# Binding a greasy patch among acidic residues

The site on this Pseudomonas ParB/Sulfiredoxin domain-containing protein mixes two kinds of chemistry. Methionine, leucine and aromatic side chains favor burial, while nearby aspartates and glutamates need water or polar partners. A binder has to cover the first group without stranding the second.

Target sequence: MTIDPSTATAAANAEWPDILKDNSAIAEYVCELSPYEVDAEMLEEMFHGSRARLRWVELATLILAPEESHLPSKTRQKRVDKLPISTMPPLLVCDLHLQDGYHRLRKLLKEGITHHWAYVVEDVPEPSLEVAQAPASRWDDMYNIGR

Starting binder, a helical protein of 94 residues: SDEEEEDNAALLKILKEFYKALLSMLQSFAKKHPEKEKQAREAFKKLMPELYVELITFMSTDPTKEEVEAMKKKMREAGKKAQKELAEVMKELL

Predicted complex (target, then binder):
Amino acid sequence: MTIDPSTATAAANAEWPDILKDNSAIAEYVCELSPYEVDAEMLEEMFHGSRARLRWVELATLILAPEESHLPSKTRQKRVDKLPISTMPPLLVCDLHLQDGYHRLRKLLKEGITHHWAYVVEDVPEPSLEVAQAPASRWDDMYNIGR
Amino acid sequence: SDEEEEDNAALLKILKEFYKALLSMLQSFAKKHPEKEKQAREAFKKLMPELYVELITFMSTDPTKEEVEAMKKKMREAGKKAQKELAEVMKELL
Repeated sequence: MTIDPSTATAAANAEWPDILKDNSAIAEYVCELSPYEVDAEMLEEMFHGSRARLRWVELATLILAPEESHLPSKTRQKRVDKLPISTMPPLLVCDLHLQDGYHRLRKLLKEGITHHWAYVVEDVPEPSLEVAQAPASRWDDMYNIGR
Repeated sequence: SDEEEEDNAALLKILKEFYKALLSMLQSFAKKHPEKEKQAREAFKKLMPELYVELITFMSTDPTKEEVEAMKKKMREAGKKAQKELAEVMKELL
């Protein structure tokens, strides 16, 4: 049985919005998590026309660049390894490719975790139709899966 | 340390230089071919995160001066490759 402890009470208290509404929100999220001063303007342009929706994703489906699987990152990995899974920030994913959260994903996989929260990047729909947004607070619906 | 901060700043500067080059290519292409901007931007949005993720992962270590110099070289090579790849996508869109 792989029920995550959603004592995740901490995760319940550190609510993650179910949508990062635009590229600025995505850039802010990445910059907030980064220990370095990354250029927010660059990140905004990288995600131009995009937003990100919080999804419960199967980690085995995520794609890493081959070179990234070989990069040593001892100090950052040690720091991330100390984070409780219940408070671990969502990954950032686009088209199944991991955009942010490499060390977090490594810890999750090493501990046999099969699923975790991720902000999945999507294009903001053109105003050609009333496209169904996924406005649902999927966080609430899917949160009870714990370790 | 001041030396670690300077090394990180130099690496981020290289990334930003290639970001600006790629963005300039995209903006020039979109000005001439606005109907194809979305496809060109999709290529840009795939190339830039690869450079970013690799650098950010590296910067989370405590690299030696030799490792920093090797990463600078790797970033320049990757940036030139990204410019070539974006140019090829743009050529194919025409």

All structures and outcomes here are computed predictions, untested by experiment. Every mutation is in the binder, and each variant is built from and compared with the current lead, initially the starting design.

## 1. Positions 16 and 41

Q: Do K to Y at position 16 and R to Y at position 41 increase predicted binding, decrease it or leave it unchanged?

A: They decrease it greatly, and are dropped. In the current lead, K16 on helix 1 forms a salt bridge with target D39, while R41 on helix 2 pairs with target E45 and hydrogen-bonds to target H48. The variant cannot be placed reliably. Neutral tyrosines cannot form salt bridges, a likely cause, though neither mutation is tested alone.

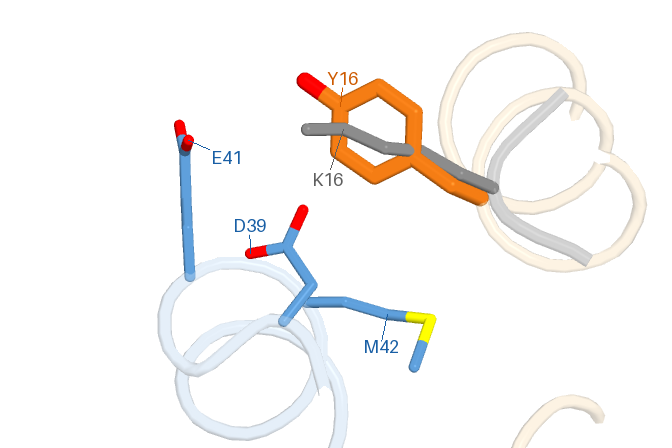
K to Y at position 16, overlaid on the earlier pose, with the old side chain gray, the new one orange and target D39, E41 and M42 blue. In every panel, a dashed line is a polar contact in that particular model; the text goes by what most predictions agree on, which may be fewer bonds.

## 2. Positions 19 and 44

Q: Is the variant with Y to V at position 19 and F to Y at position 44 expected to outperform the current lead?

A: No, it is expected to underperform. Binder Y19 lies against target M42 and E45, and binder F44 also meets that glutamate. The variant has no dependable binding arrangement. Valine may be too short, or the added hydroxyl at position 44 may fit poorly.

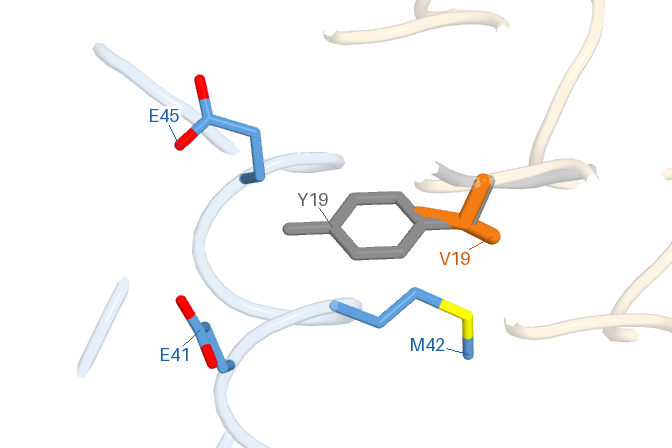
Y to V at position 19, overlaid on the earlier pose, with target E41, M42 and E45.

## 3. Position 12

Q: Is the variant with L to N at position 12 predicted to be the better binder?

A: No, it is predicted far worse. Binder L12 only grazes target E37, and the variant's placement is uncertain, so contacts do not explain the loss. Asparagine is polar and a poor helix former, and may unsettle helix 1.

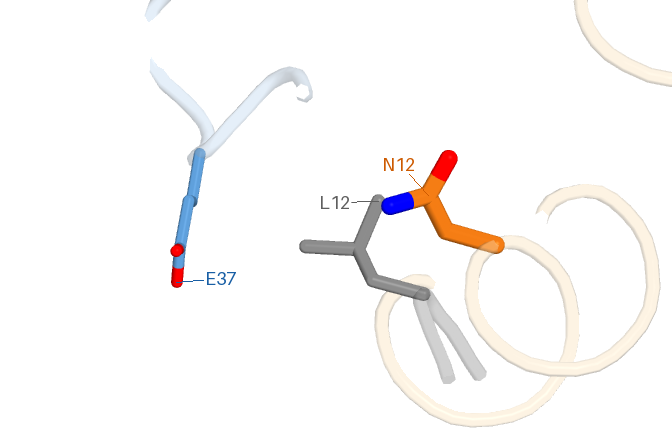
L to N at position 12, with target E37.

## 4. Position 48

Q: Does M to F at position 48 improve modelled binding?

A: No, it is a regression. Binder M48 on helix 2 nestles against target M42 and M46, whereas the variant finds no convincing fit. Both side chains are hydrophobic, so shape probably matters: methionine can bend where a rigid ring cannot.

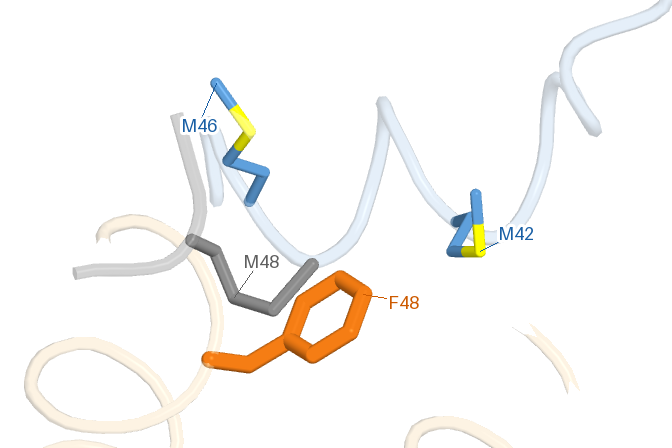
M to F at position 48, with target M42 and M46.

## 5. Position 38

Q: Is predicted binding increased, decreased or unchanged by K to I at position 38?

A: Decreased. Binder K38 has no lasting target contact, and the variant's position on the target is unresolved, leaving the result unexplained by contacts. Losing a positive charge near an acidic surface may contribute.

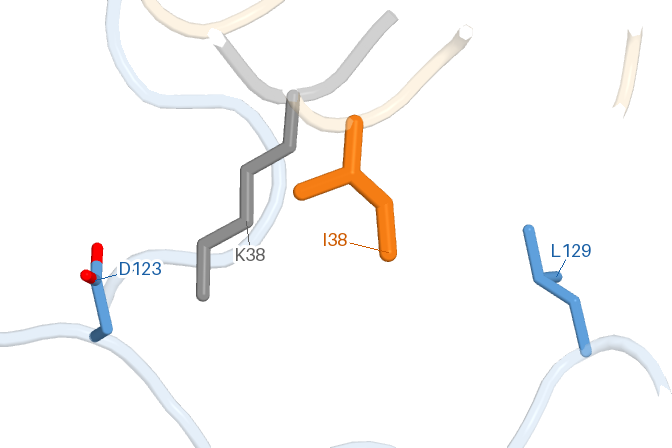
K to I at position 38, with target D123 and L129.

## 6. Positions 45 and 59

Q: Is it fair to say that the variant with K to R at position 45 and M to I at position 59 outperforms the current lead in computed binding?

A: No, it underperforms by a wide margin. Binder K45 hydrogen-bonds to the backbone of target H48 and pairs with target D123, while binder M59 rests on target Y36. No trustworthy complex emerges for the variant. Charge and hydrophobicity are preserved, which suggests that geometry matters at one or both positions.

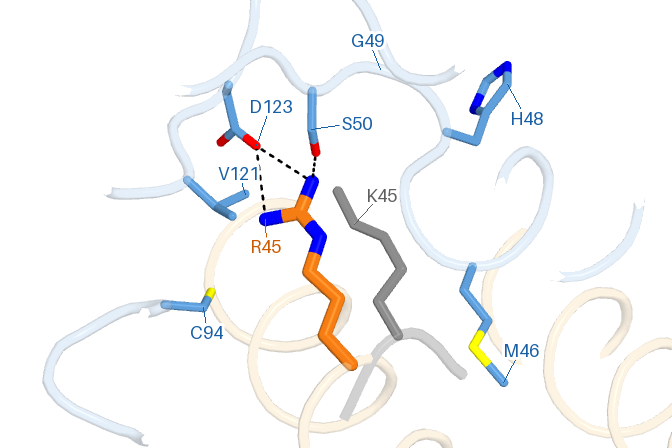
K to R at position 45, with target residues including M46, H48, S50 and D123.

## 7. Positions 42 and 80

Q: Are E to Q at position 42 and K to E at position 80 predicted to give a better binder?

A: Yes, predicted better, and this variant replaces the starting design as the current lead. Neither position 42 on helix 2 nor position 80 on helix 3 holds a persistent target contact before or after. Removing a negative charge near target D123 might help, but the contacts give no explanation and neither mutation can be credited alone.

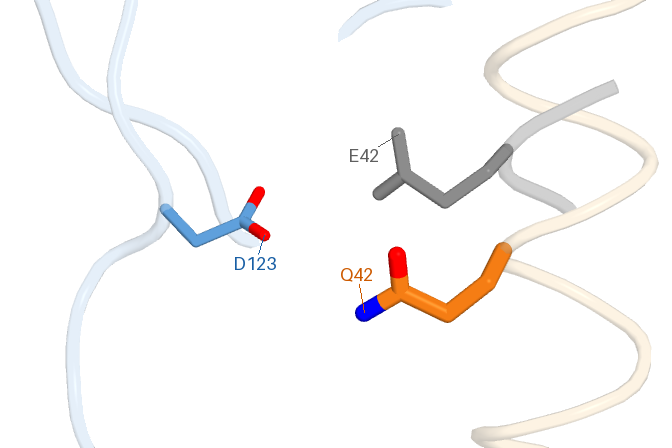
E to Q at position 42, with target D123.

## 8. Positions 15 and 60

Q: Do L to P at position 15 and S to W at position 60 represent an improvement in predicted binding?

A: No, a large regression. Binder L15 leans on target M42, and binder S60 shares a hydrogen bond with target S73, backbone to backbone. How the variant would sit is unclear. Proline may break helix 1, and tryptophan may crowd the close approach of the two chains.

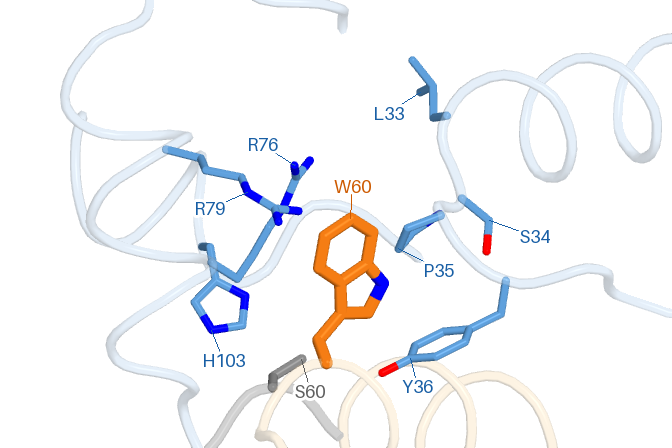
S to W at position 60, with target residues including Y36, R76 and H103.

## 9. Position 54

Q: Does E to R at position 54 increase, decrease or preserve computed binding?

A: It increases it, and the mutation joins the current lead. Binder E54 has no regular partner on the target, while R54 brushes target A65, P66 and E67. Such light contact suggests that the benefit is electrostatic, with a positive charge replacing a negative one near target E67.

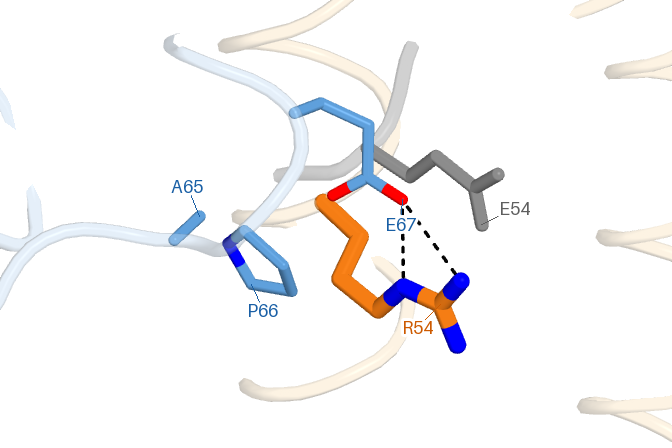
E to R at position 54, with target A65, P66 and E67.

## 10. Position 63

Q: Does the variant with P to K at position 63 outperform the current lead in predicted binding?

A: No, it is on par, and proline stays. Neither residue at this binder loop position engages the target consistently, which may be why the exchange matters so little.

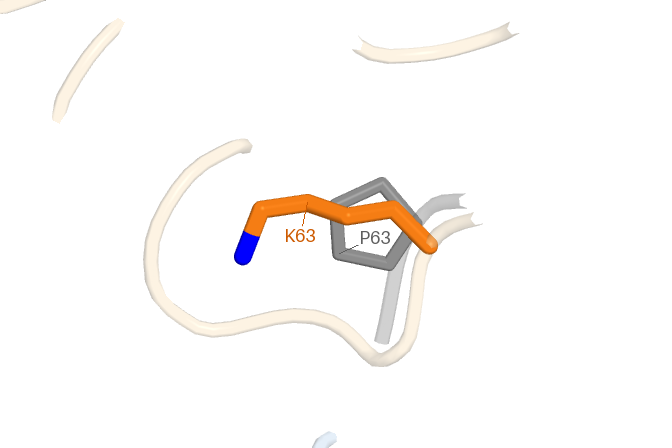
P to K at position 63, with no target residue close enough to draw.

## 11. Position 58

Q: Is the variant with F to H at position 58 predicted to bind better?

A: No, it is predicted far worse. Binder F58 sits against target H70, whereas H58 meets target S69 and L71 and hydrogen-bonds to the backbone of that serine. The binder shifts: its M48 and Y52 lose contact with target M42, and its S60 loses a backbone hydrogen bond to target Y36. The new polar contact apparently cannot repay the loss of fit elsewhere.

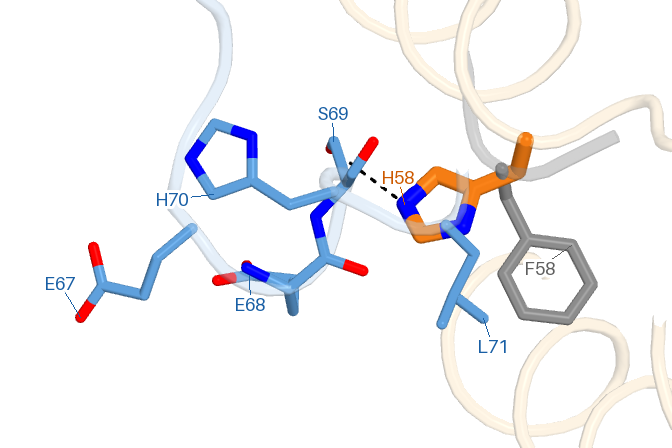
F to H at position 58, with target E67, E68, S69, H70 and L71.

## 12. Position 42

Q: Does Q to F at position 42 improve expected binding?

A: No, it is a step back. Neither side chain keeps a stable hold on the target. Salt bridges appear elsewhere, from binder K46 to target D95 and from binder E92 to target R138, so the contacts do not account for the decline. A hydrophobic ring may be unsuited to these polar surroundings.

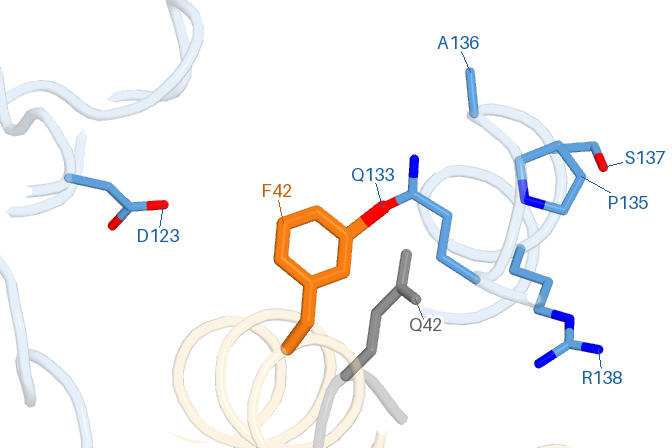
Q to F at position 42, with target residues including D123, P135 and R138.

## 13. Positions 19 and 62

Q: With Y to F at position 19 and D to N at position 62, is modelled binding increased, decreased or unchanged?

A: Essentially unchanged, and neither mutation is kept. Binder F19 retains the contacts with target M42 and E45 and adds target E41. Binder D62 only skims target L71, P72 and S73, while N62 rests against that serine and forms a hydrogen bond with that leucine through their backbones. The tyrosine hydroxyl looks dispensable, although the mutations could offset each other.

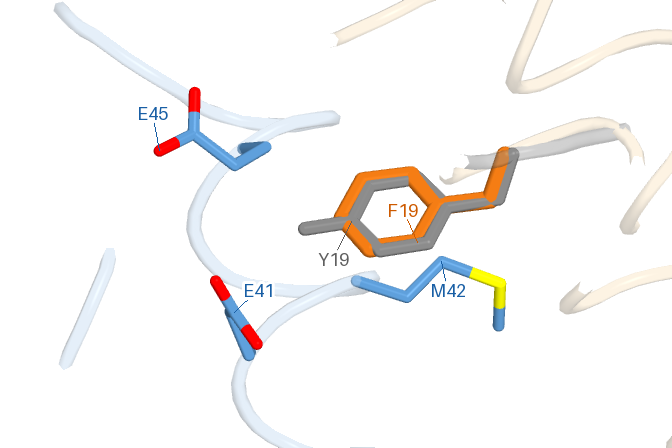
Y to F at position 19, with target E41, M42 and E45.

## 14. Positions 19 and 60

Q: Is the variant with Y to I at position 19 and S to K at position 60 expected to outperform the current lead?

A: No, it is expected to fall far short. Binder I19 keeps target M42 but loses target E45. Binder K60 presses against target Y36 and R76, giving up the backbone hydrogen bonds that S60 makes to target Y36 and S73. The binder moves, separating its F44, M48 and V53 from target E45, M42 and Q99, respectively. The lost ring, the longer side chain at position 60, or both may be responsible.

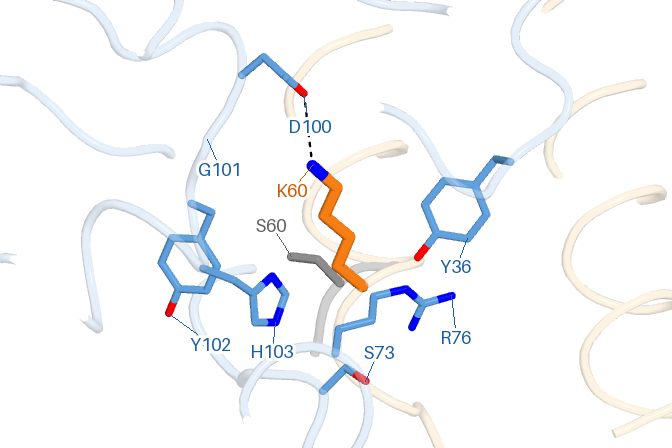
S to K at position 60, with target residues including Y36, S73, R76 and H103.

## 15. Positions 49 and 60

Q: Is the variant with P to K at position 49 and S to G at position 60 predicted to be the better binder?

A: Yes, predicted better, and both mutations are kept. Binder P49 touches target M46, and K49 extends that contact to target F47 and C94. Binder G60 keeps the backbone hydrogen bonds to target Y36 and S73 and adds target H103. Elsewhere, binder Q42 gains a hydrogen bond to target D123, and binder K45 meets target M46. Removing proline may steady helix 2, and glycine may allow a closer approach, but their effects are not separated.

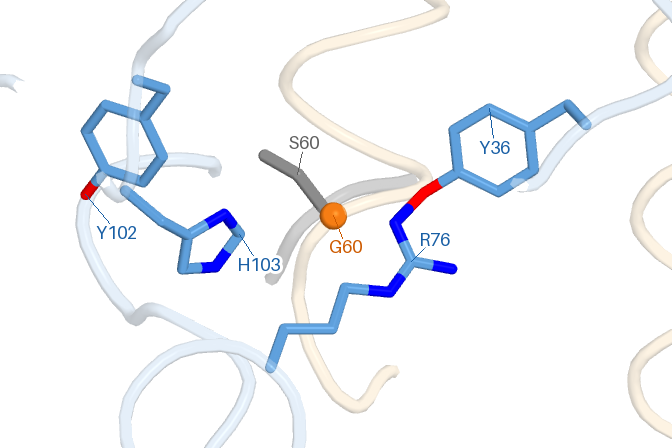
S to G at position 60, with target Y36, R76, Y102 and H103.

## What this target wants from a binder

The best design is variant 15, predicted to bind far better than the start and with a confidently modelled interface. It carries E to Q at position 42, P to K at position 49, E to R at position 54, S to G at position 60 and K to E at position 80.

Final sequence: SDEEEEDNAALLKILKEFYKALLSMLQSFAKKHPEKEKQARQAFKKLMKELYVRLITFMGTDPTKEEVEAMKKKMREAGEKAQKELAEVMKELL

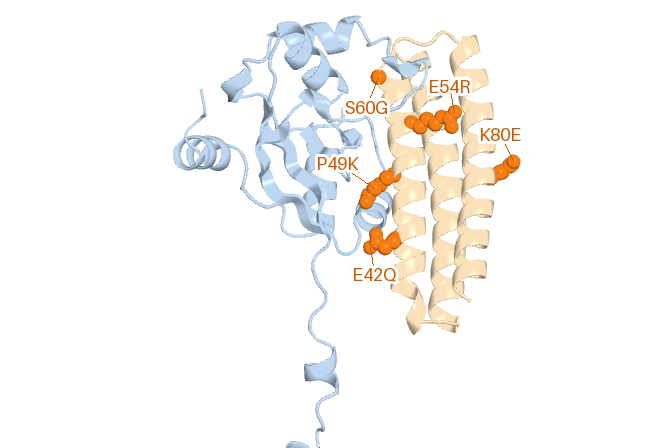
The final complex, with the target pale blue, the binder pale orange and side chains that differ from the start as orange spheres.

The predictions favor a hydrophobic center, with binder L15, Y19, M48 and Y52 covering the patch around target M42 and M46. Position 48 prefers flexible methionine to phenylalanine, and position 19 appears to suit an aromatic ring. Around this center they favor positive side chains, with binder K16, R41, K45 and R54 pairing with target D39, E45, D123 and E67, respectively. At the end of helix 2, a small residue at position 60 seems to suit backbone hydrogen bonding to target Y36, S73 and H103.

Single mutations argue against asparagine at binder position 12, isoleucine at 38, phenylalanine at 42 and histidine at 58. Paired mutations give less certain warnings against proline within the contacting helices, bulk at position 60 and replacing the residues that form salt bridges. A new local contact is not enough by itself: the predictions favor those that leave the rest of the interface seated.